# Designing an antibody against a Gemella morbillorum DUF2004 protein

The binder covers a helical surface rich in acidic side chains, along with a neighbouring strand and nearby loops, on the DUF2004 domain-containing protein from Gemella morbillorum. Nonpolar and aromatic residues lie among the charges.

Target sequence: MTTLWYDSGYEFKVGVLDTFAEFLRNSENYFEKAKEALKCYLKEDDQYIVFHEEELELDISDEICEFVKQMKVELISLWAGENFISVDFMINPEESDQILCVKFNDGLEVESIDWES

The binder is an antibody Fv, a pair of heavy-chain and light-chain variable domains that meet the target through their CDR loops.

Starting design: VH: QVQLVQSGAEVKKPGASVKVSCKASGYTSKYARTQWVRQAPGQGLEWMGEIRTRRDITEYTENFKDRVTMTRDTSTSTVYMELSSLRSEDTAVYYCARTQRDRETKRLEAVWGQGTLVTVSS VL: DIQMTQSPSSLSASVGDRVTITCGASENIIFFLNWYQQKPGKAPKLLIYGASSLMDGVPSRFSGSGSGTDFTLTISSLQPEDFATYYCQNQYSYPKTFGQGTKVEIK

Folding the sequences together gives this model.
Amino acid sequence: MTTLWYDSGYEFKVGVLDTFAEFLRNSENYFEKAKEALKCYLKEDDQYIVFHEEELELDISDEICEFVKQMKVELISLWAGENFISVDFMINPEESDQILCVKFNDGLEVESIDWES
Amino acid sequence: QVQLVQSGAEVKKPGASVKVSCKASGYTSKYARTQWVRQAPGQGLEWMGEIRTRRDITEYTENFKDRVTMTRDTSTSTVYMELSSLRSEDTAVYYCARTQRDRETKRLEAVWGQGTLVTVSS
Amino acid sequence: DIQMTQSPSSLSASVGDRVTITCGASENIIFFLNWYQQKPGKAPKLLIYGASSLMDGVPSRFSGSGSGTDFTLTISSLQPEDFATYYCQNQYSYPKTFGQGTKVEIK
């Protein structure tokens, strides 16, 4: 699912729309960039994996590469006023509401990953 | 709150070994990571390695790989760093540092031990 | 090994000044960078993780930015308690090397 966010009366800048179009045109490549960043995030902080394994007792891989391969893109948000893109990744959207939100800056580089619910 | 208490200062001769302990008190996650960092007098921070509690995985800087061993005792919430074949340039303050994430708030918690001075002199 | 290069090595500043410290990585580390503050005789303190996320209890005058290879720590209005040495640290891959440090002194 893809959502465009903007304030009432916002005048769209050509550069912002070009950035969004580039992202959507090449979305699979940007999803792979996000997944590489997610692997690094989970190597540094594996609590998202641990939560799903121990608290929810889901049958999931605790190996990081395989875990990230199983994550699903649930939402793409295009923030026109703020000029960034976020991608919500979830391991099991049917049984968990826990999100790893990957944010891309206006240069289409991964800027942050946040755990949300 | 997690606190880290390290073992006391040590004076060693060249060629000896030192084993520094780092005990966590308070609530601790069994999935925390503990890094070891040293600082020679008047110098910056030098990363030595880290130990992960979940799978007993260790990683060391190449310079220390042949001389350092990091271990843990989960029953006492203690991590150890042992450095062998000591040289005068190993004189430094040795720090342990631990990070973990609160599962309810998802906030990162980070804490450093008070440091352990190891002096290597002949 | 990823090398972390801080600039400047030291600076003198007055209370109320805006201070900017940079950290360059020899390879792309995305946003996996920490900033630490260390006062003499004390252990380092984690200020910022993931390039821009403030630790609890860190004053909002501290901010971090950057991604890729170029990172910045900013203190918007320097306070007496901010005179310290600041370090960046690679969090992307082993070894998790530190920058050489930036000493911020009272002018």

Residues are numbered sequentially along each chain. All structures and binding effects described here come from computation, not from measurement. Each step is made on the best design so far and compared with it.

1. Light-chain K96->Y, in CDR-L3, lowers predicted affinity and is dropped. The lysine forms a salt bridge with target E44, whereas the tyrosine variant cannot be placed reliably on the target. Losing a positive partner for that glutamate is the likely cost.

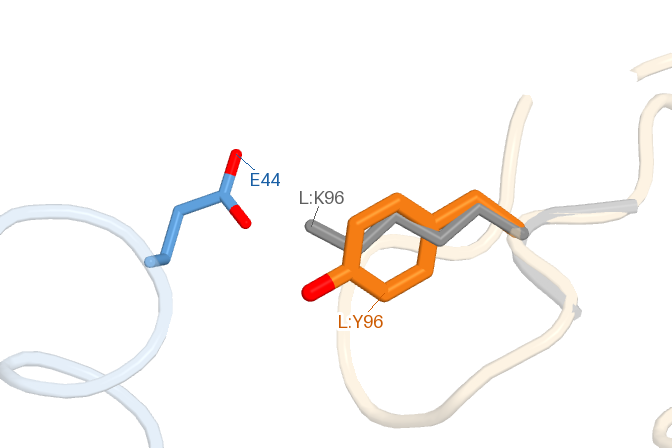
Light-chain K96->Y is overlaid on the earlier pose, with the old side chain gray, the new one orange and target E44 blue. Here and below, any dashes link polar atoms that lie close in one sampled model; the text counts only contacts that most of the models share.

2. With light-chain Q91->K, also in CDR-L3, the design is predicted to bind better, and the replacement stays. Glutamine only grazes target E44, while lysine rests against it and forms a salt bridge. Its longer reach and positive charge appear to suit this acidic spot.

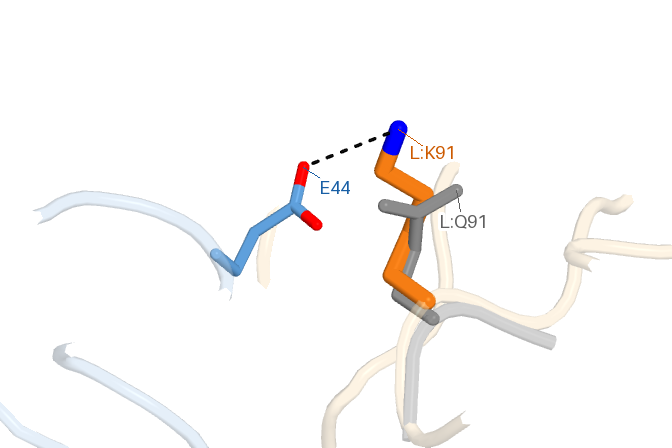
Light-chain Q91->K is shown beside target E44.

3. Heavy-chain R52->K, in CDR-H2, leaves predicted affinity about the same and is not kept. The arginine has no consistent contact, while the lysine hydrogen-bonds to the backbone of target K43. Elsewhere, heavy-chain R33 gains a salt bridge with target E44, and heavy-chain R54 settles against target V50. These gains do not explain the flat result.

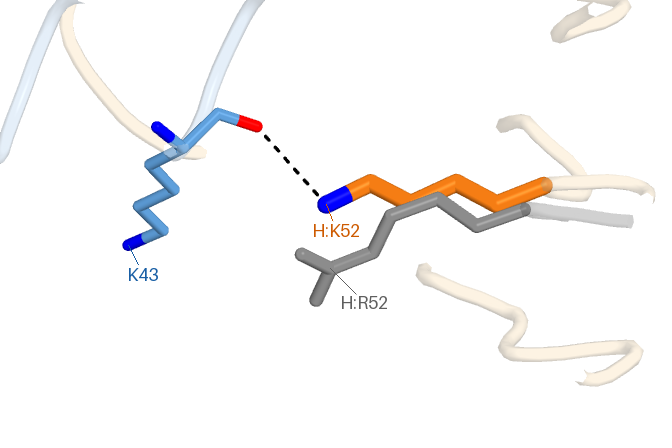
Heavy-chain R52->K appears with target K43.

4. After light-chain F32->W, in CDR-L1, predicted affinity is far lower, so phenylalanine remains. Its ring lies against target C40 and Y41, and the tryptophan variant has no dependable bound arrangement. The larger ring system may not fit against this helix.

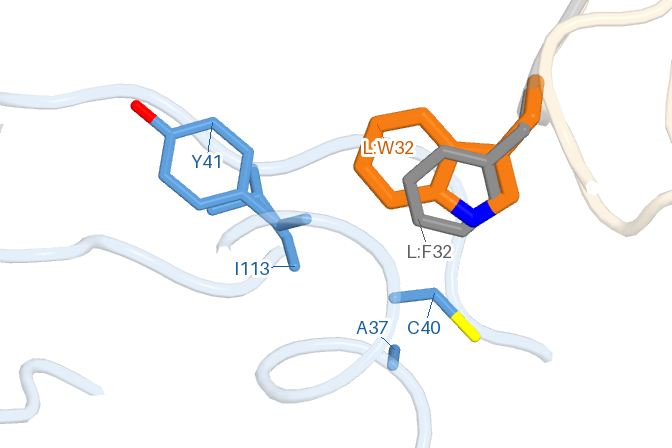
Light-chain F32->W is drawn with target A37, C40, Y41 and I113.

5. Heavy-chain R101->N in CDR-H3 and light-chain F31->L in CDR-L1 together give a design predicted to bind far worse, and both are discarded. The arginine forms a salt bridge with target D45 and leans on Q47 and W115, while the phenylalanine covers the target strand from V110 to I113. The variant's contacts are uncertain. Lost charge and reduced packing are both plausible causes, but this step cannot separate the replacements.

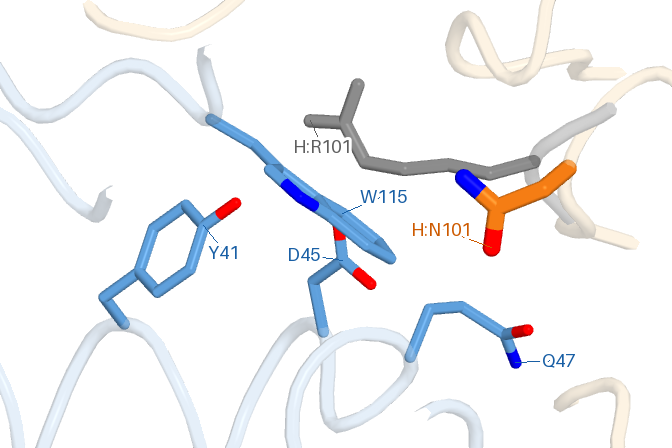
Heavy-chain R101->N is overlaid on the earlier pose near target Y41, D45, Q47 and W115.

6. Heavy-chain R103->W, in CDR-H3, raises predicted affinity and is carried forward. The arginine forms a salt bridge with target E55. Tryptophan gives up that charge pairing but still touches E55 and also reaches target F51 and W115, while heavy-chain K106 gains a hydrogen bond to target Q98. Covering these aromatic side chains seems to be worth more than the salt bridge.

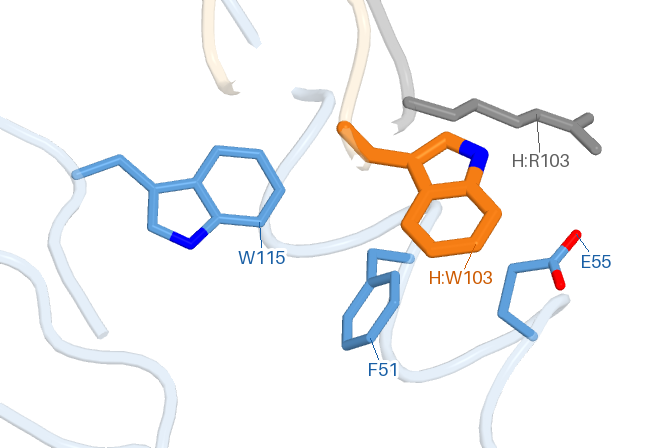
Heavy-chain R103->W is shown with target F51, E55 and W115.

7. Pairing heavy-chain R55->K in CDR-H2 with light-chain Y92->V in CDR-L3 gives higher predicted affinity, and both join the best design so far. Lysine preserves the arginine's salt bridge with target D62, and valine sits against target C40 as tyrosine does. The unchanged partners leave the gain unexplained, and neither replacement can take the credit alone.

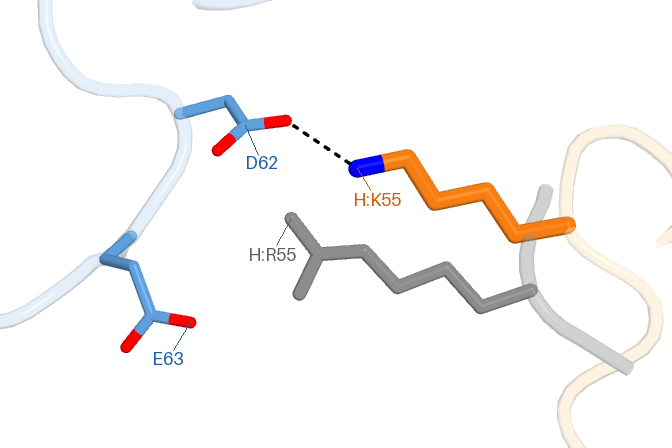
Heavy-chain R55->K appears beside target D62 and E63.

8. Heavy-chain R33->Y, in CDR-H1, makes little difference to predicted affinity, so arginine stays. It lies against target E44 and hydrogen-bonds to the backbone of K43 and E44, whereas tyrosine bonds only to E44. Heavy-chain R52 picks up the backbone bonds, which may compensate, although heavy-chain Y31 loses its hydrogen bond to target E54.

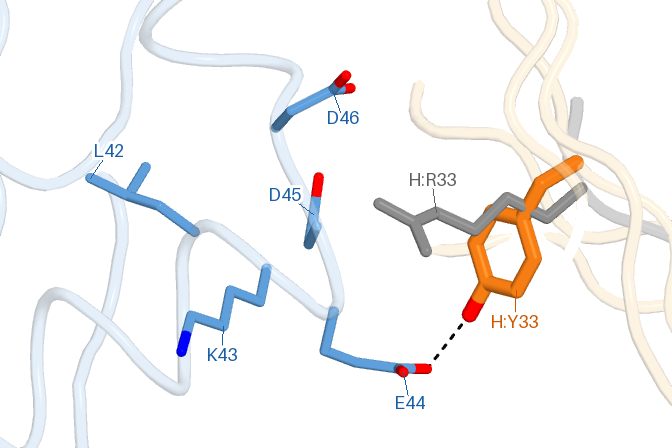
Heavy-chain R33->Y is drawn with target residues L42 through D46.

9. With heavy-chain R33->Q, the design is predicted to bind about equally well, and the replacement is set aside. Glutamine retains the hydrogen bond to the backbone of target E44, and heavy-chain R52 takes over the one to target K43. This suggests that hydrogen bonding matters more here than positive charge.

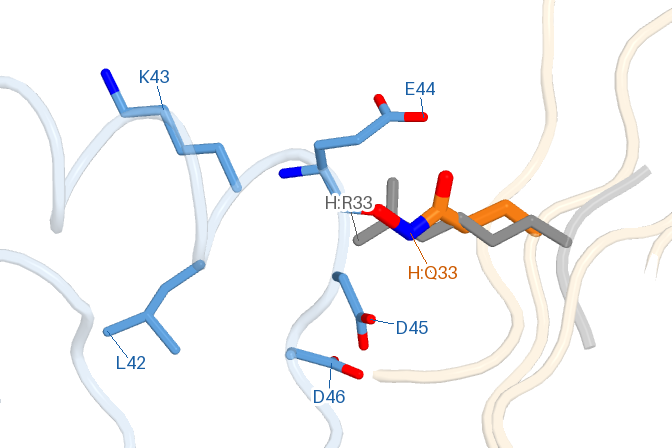
Heavy-chain R33->Q is shown along the target stretch from L42 to D46.

10. Light-chain F31->I, in CDR-L1, is predicted to bind better and is kept. Isoleucine holds on to target V110, E111 and S112 but lacks the phenylalanine's contact with I113. A compact, branched side chain may sit more comfortably on this strand, though the contacts alone do not account for the gain.

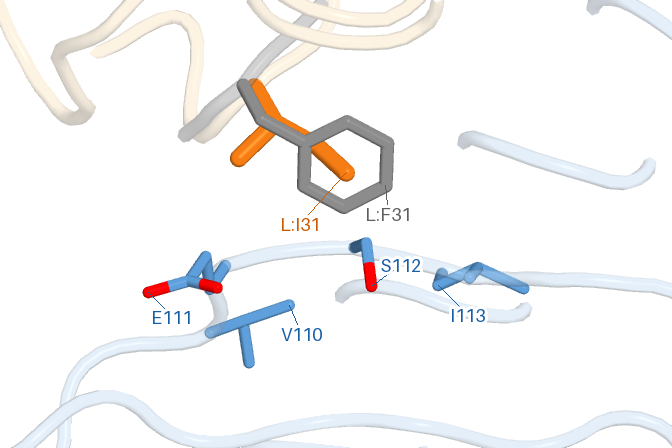
Light-chain F31->I appears with target V110, E111, S112 and I113.

11. Light-chain F32->R lowers predicted affinity sharply and is rejected. The phenylalanine now rests on target A37, C40 and Y41, and the prediction cannot settle how the arginine variant binds. A flexible, charged side chain probably matches this largely nonpolar patch poorly. Together with the tryptophan result, this suggests that both size and chemistry matter.

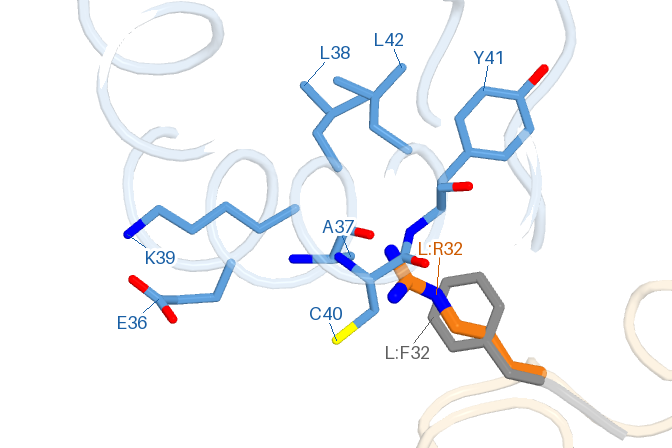
Light-chain F32->R is overlaid on the earlier pose beside target residues E36 through L42.

12. Heavy-chain R52->K, repeated on the updated design, again leaves predicted affinity essentially unchanged and is not adopted. This time arginine and lysine both merely brush target K43, consistent with a peripheral position where either will do.

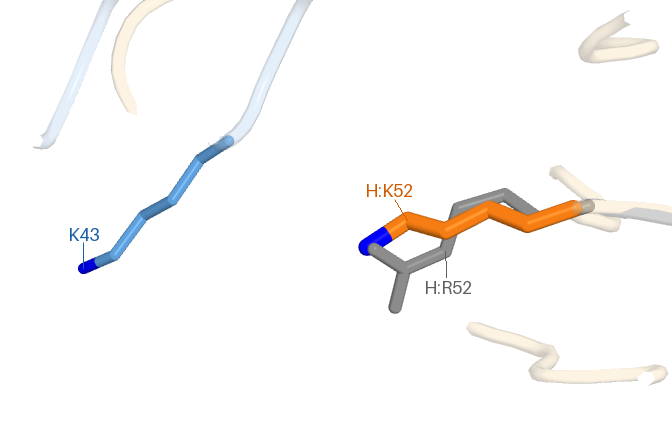
Heavy-chain R52->K is drawn next to target K43.

13. For light-chain I30->L, in CDR-L1, predicted affinity is about level, and isoleucine is retained. Isoleucine touches target A37 and V110, while leucine touches only A37. The lost contact may matter little because light-chain I31 also covers target V110.

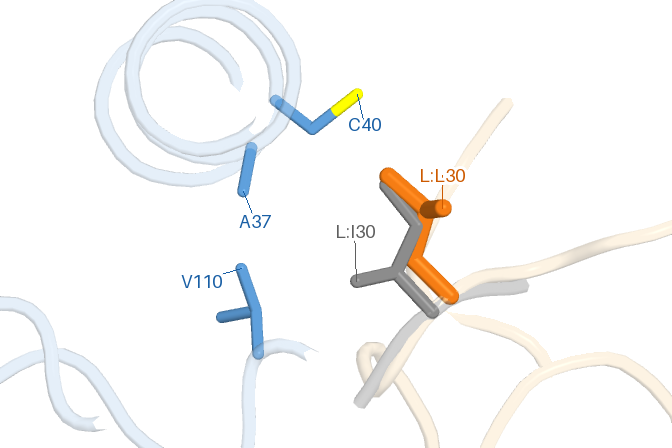
Light-chain I30->L is shown with target A37, C40 and V110.

14. Heavy-chain R33->G is predicted to bind much worse and is dropped. The arginine's hold on target K43 and E44 disappears, and glycine makes no lasting contact. Heavy-chain R54 also loses its packing against target V50 and its salt bridge with target E54. Since tyrosine and glutamine are tolerated, the position seems to need a side chain that can reach the target and hydrogen-bond. Glycine's flexibility may also unsettle the loops.

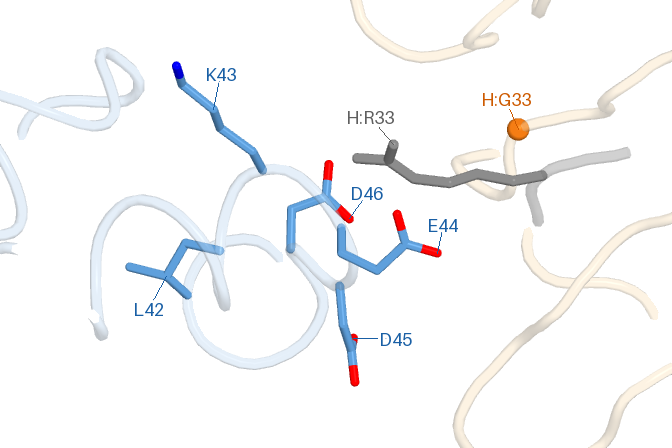
Heavy-chain R33->G appears beside target residues L42 through D46.

15. With light-chain I31->K, predicted affinity is far lower, so isoleucine stays. It lies along target V110, E111 and S112, while the lysine variant has no trustworthy placement. Despite the nearby glutamate, this site appears to favor nonpolar packing, which both phenylalanine and isoleucine supply.

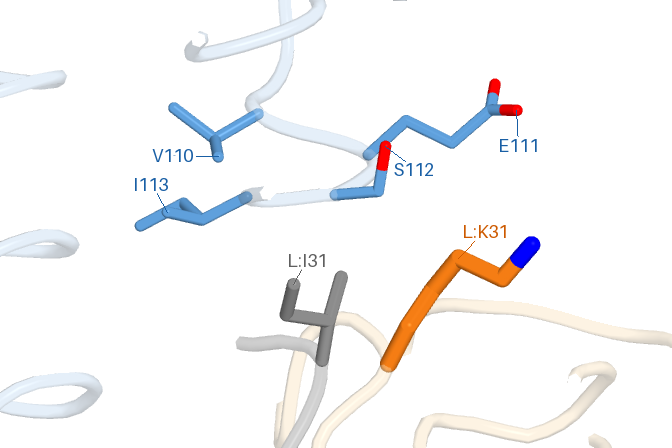
Light-chain I31->K is drawn with target residues V110 through I113.

16. Light-chain V92->K, in CDR-L3, has no clear effect on predicted affinity and is not carried forward. Lysine rests against target C40, just as valine does. Its hydrocarbon stem may provide the contact while its charged tip stays in water.

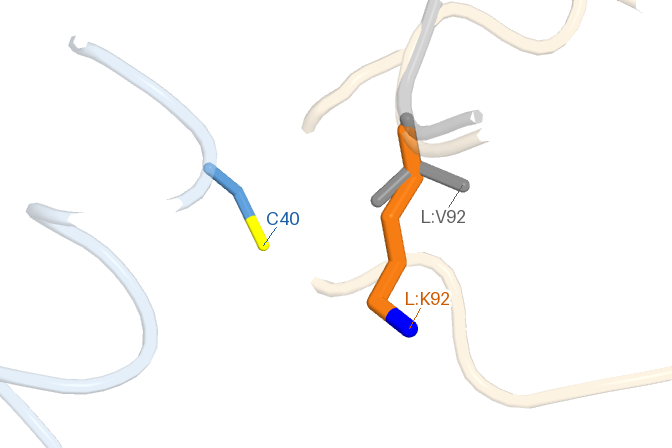
Light-chain V92->K is shown beside target C40.

The best design overall is the one from step 10, which is predicted to bind far better than the start and has a confidently modelled interface. It carries heavy-chain R55->K and R103->W, with light-chain F31->I, Q91->K and Y92->V.

Final design: VH: QVQLVQSGAEVKKPGASVKVSCKASGYTSKYARTQWVRQAPGQGLEWMGEIRTRKDITEYTENFKDRVTMTRDTSTSTVYMELSSLRSEDTAVYYCARTQRDWETKRLEAVWGQGTLVTVSS VL: DIQMTQSPSSLSASVGDRVTITCGASENIIIFLNWYQQKPGKAPKLLIYGASSLMDGVPSRFSGSGSGTDFTLTISSLQPEDFATYYCQNKVSYPKTFGQGTKVEIK

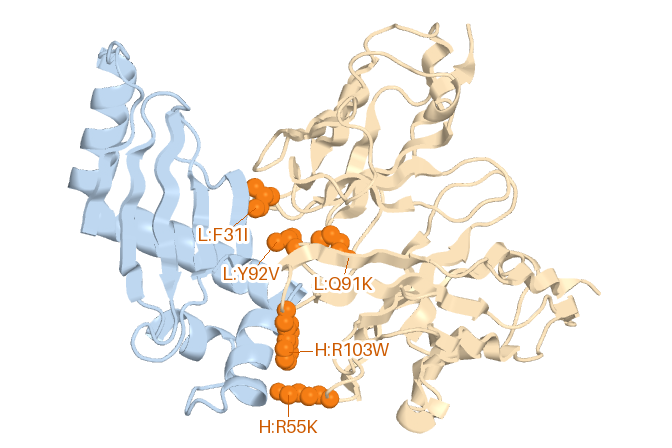
The whole final complex shows the target in pale blue and the binder in pale orange, with side chains that differ from the start as orange spheres.

The predictions favor positive side chains placed where they can pair with the target's acids. Light-chain K91 and K96, both facing target E44, have the most direct support. Heavy-chain R54 pairs with target E53 and E54, heavy-chain K55 with target D62, and heavy-chain R101 with target D45, although no step isolates their contributions. Heavy-chain position 33 calls for a hydrogen-bonding side chain, with arginine, glutamine and tyrosine faring alike.

On the less polar patches, the predictions favor well-fitted hydrophobic groups: tryptophan at heavy-chain 103 against target F51 and W115, phenylalanine at light-chain 32 against target A37, C40 and Y41, and isoleucine at light-chain 31 along the strand. Heavy-chain 52 and light-chain 30 and 92 tolerate the alternatives tried. The predictions argue against glycine at heavy-chain 33, tyrosine at light-chain 96, tryptophan at light-chain 32, positive charge at light-chain 31 or 32, and the combination of heavy-chain R101->N with light-chain F31->L.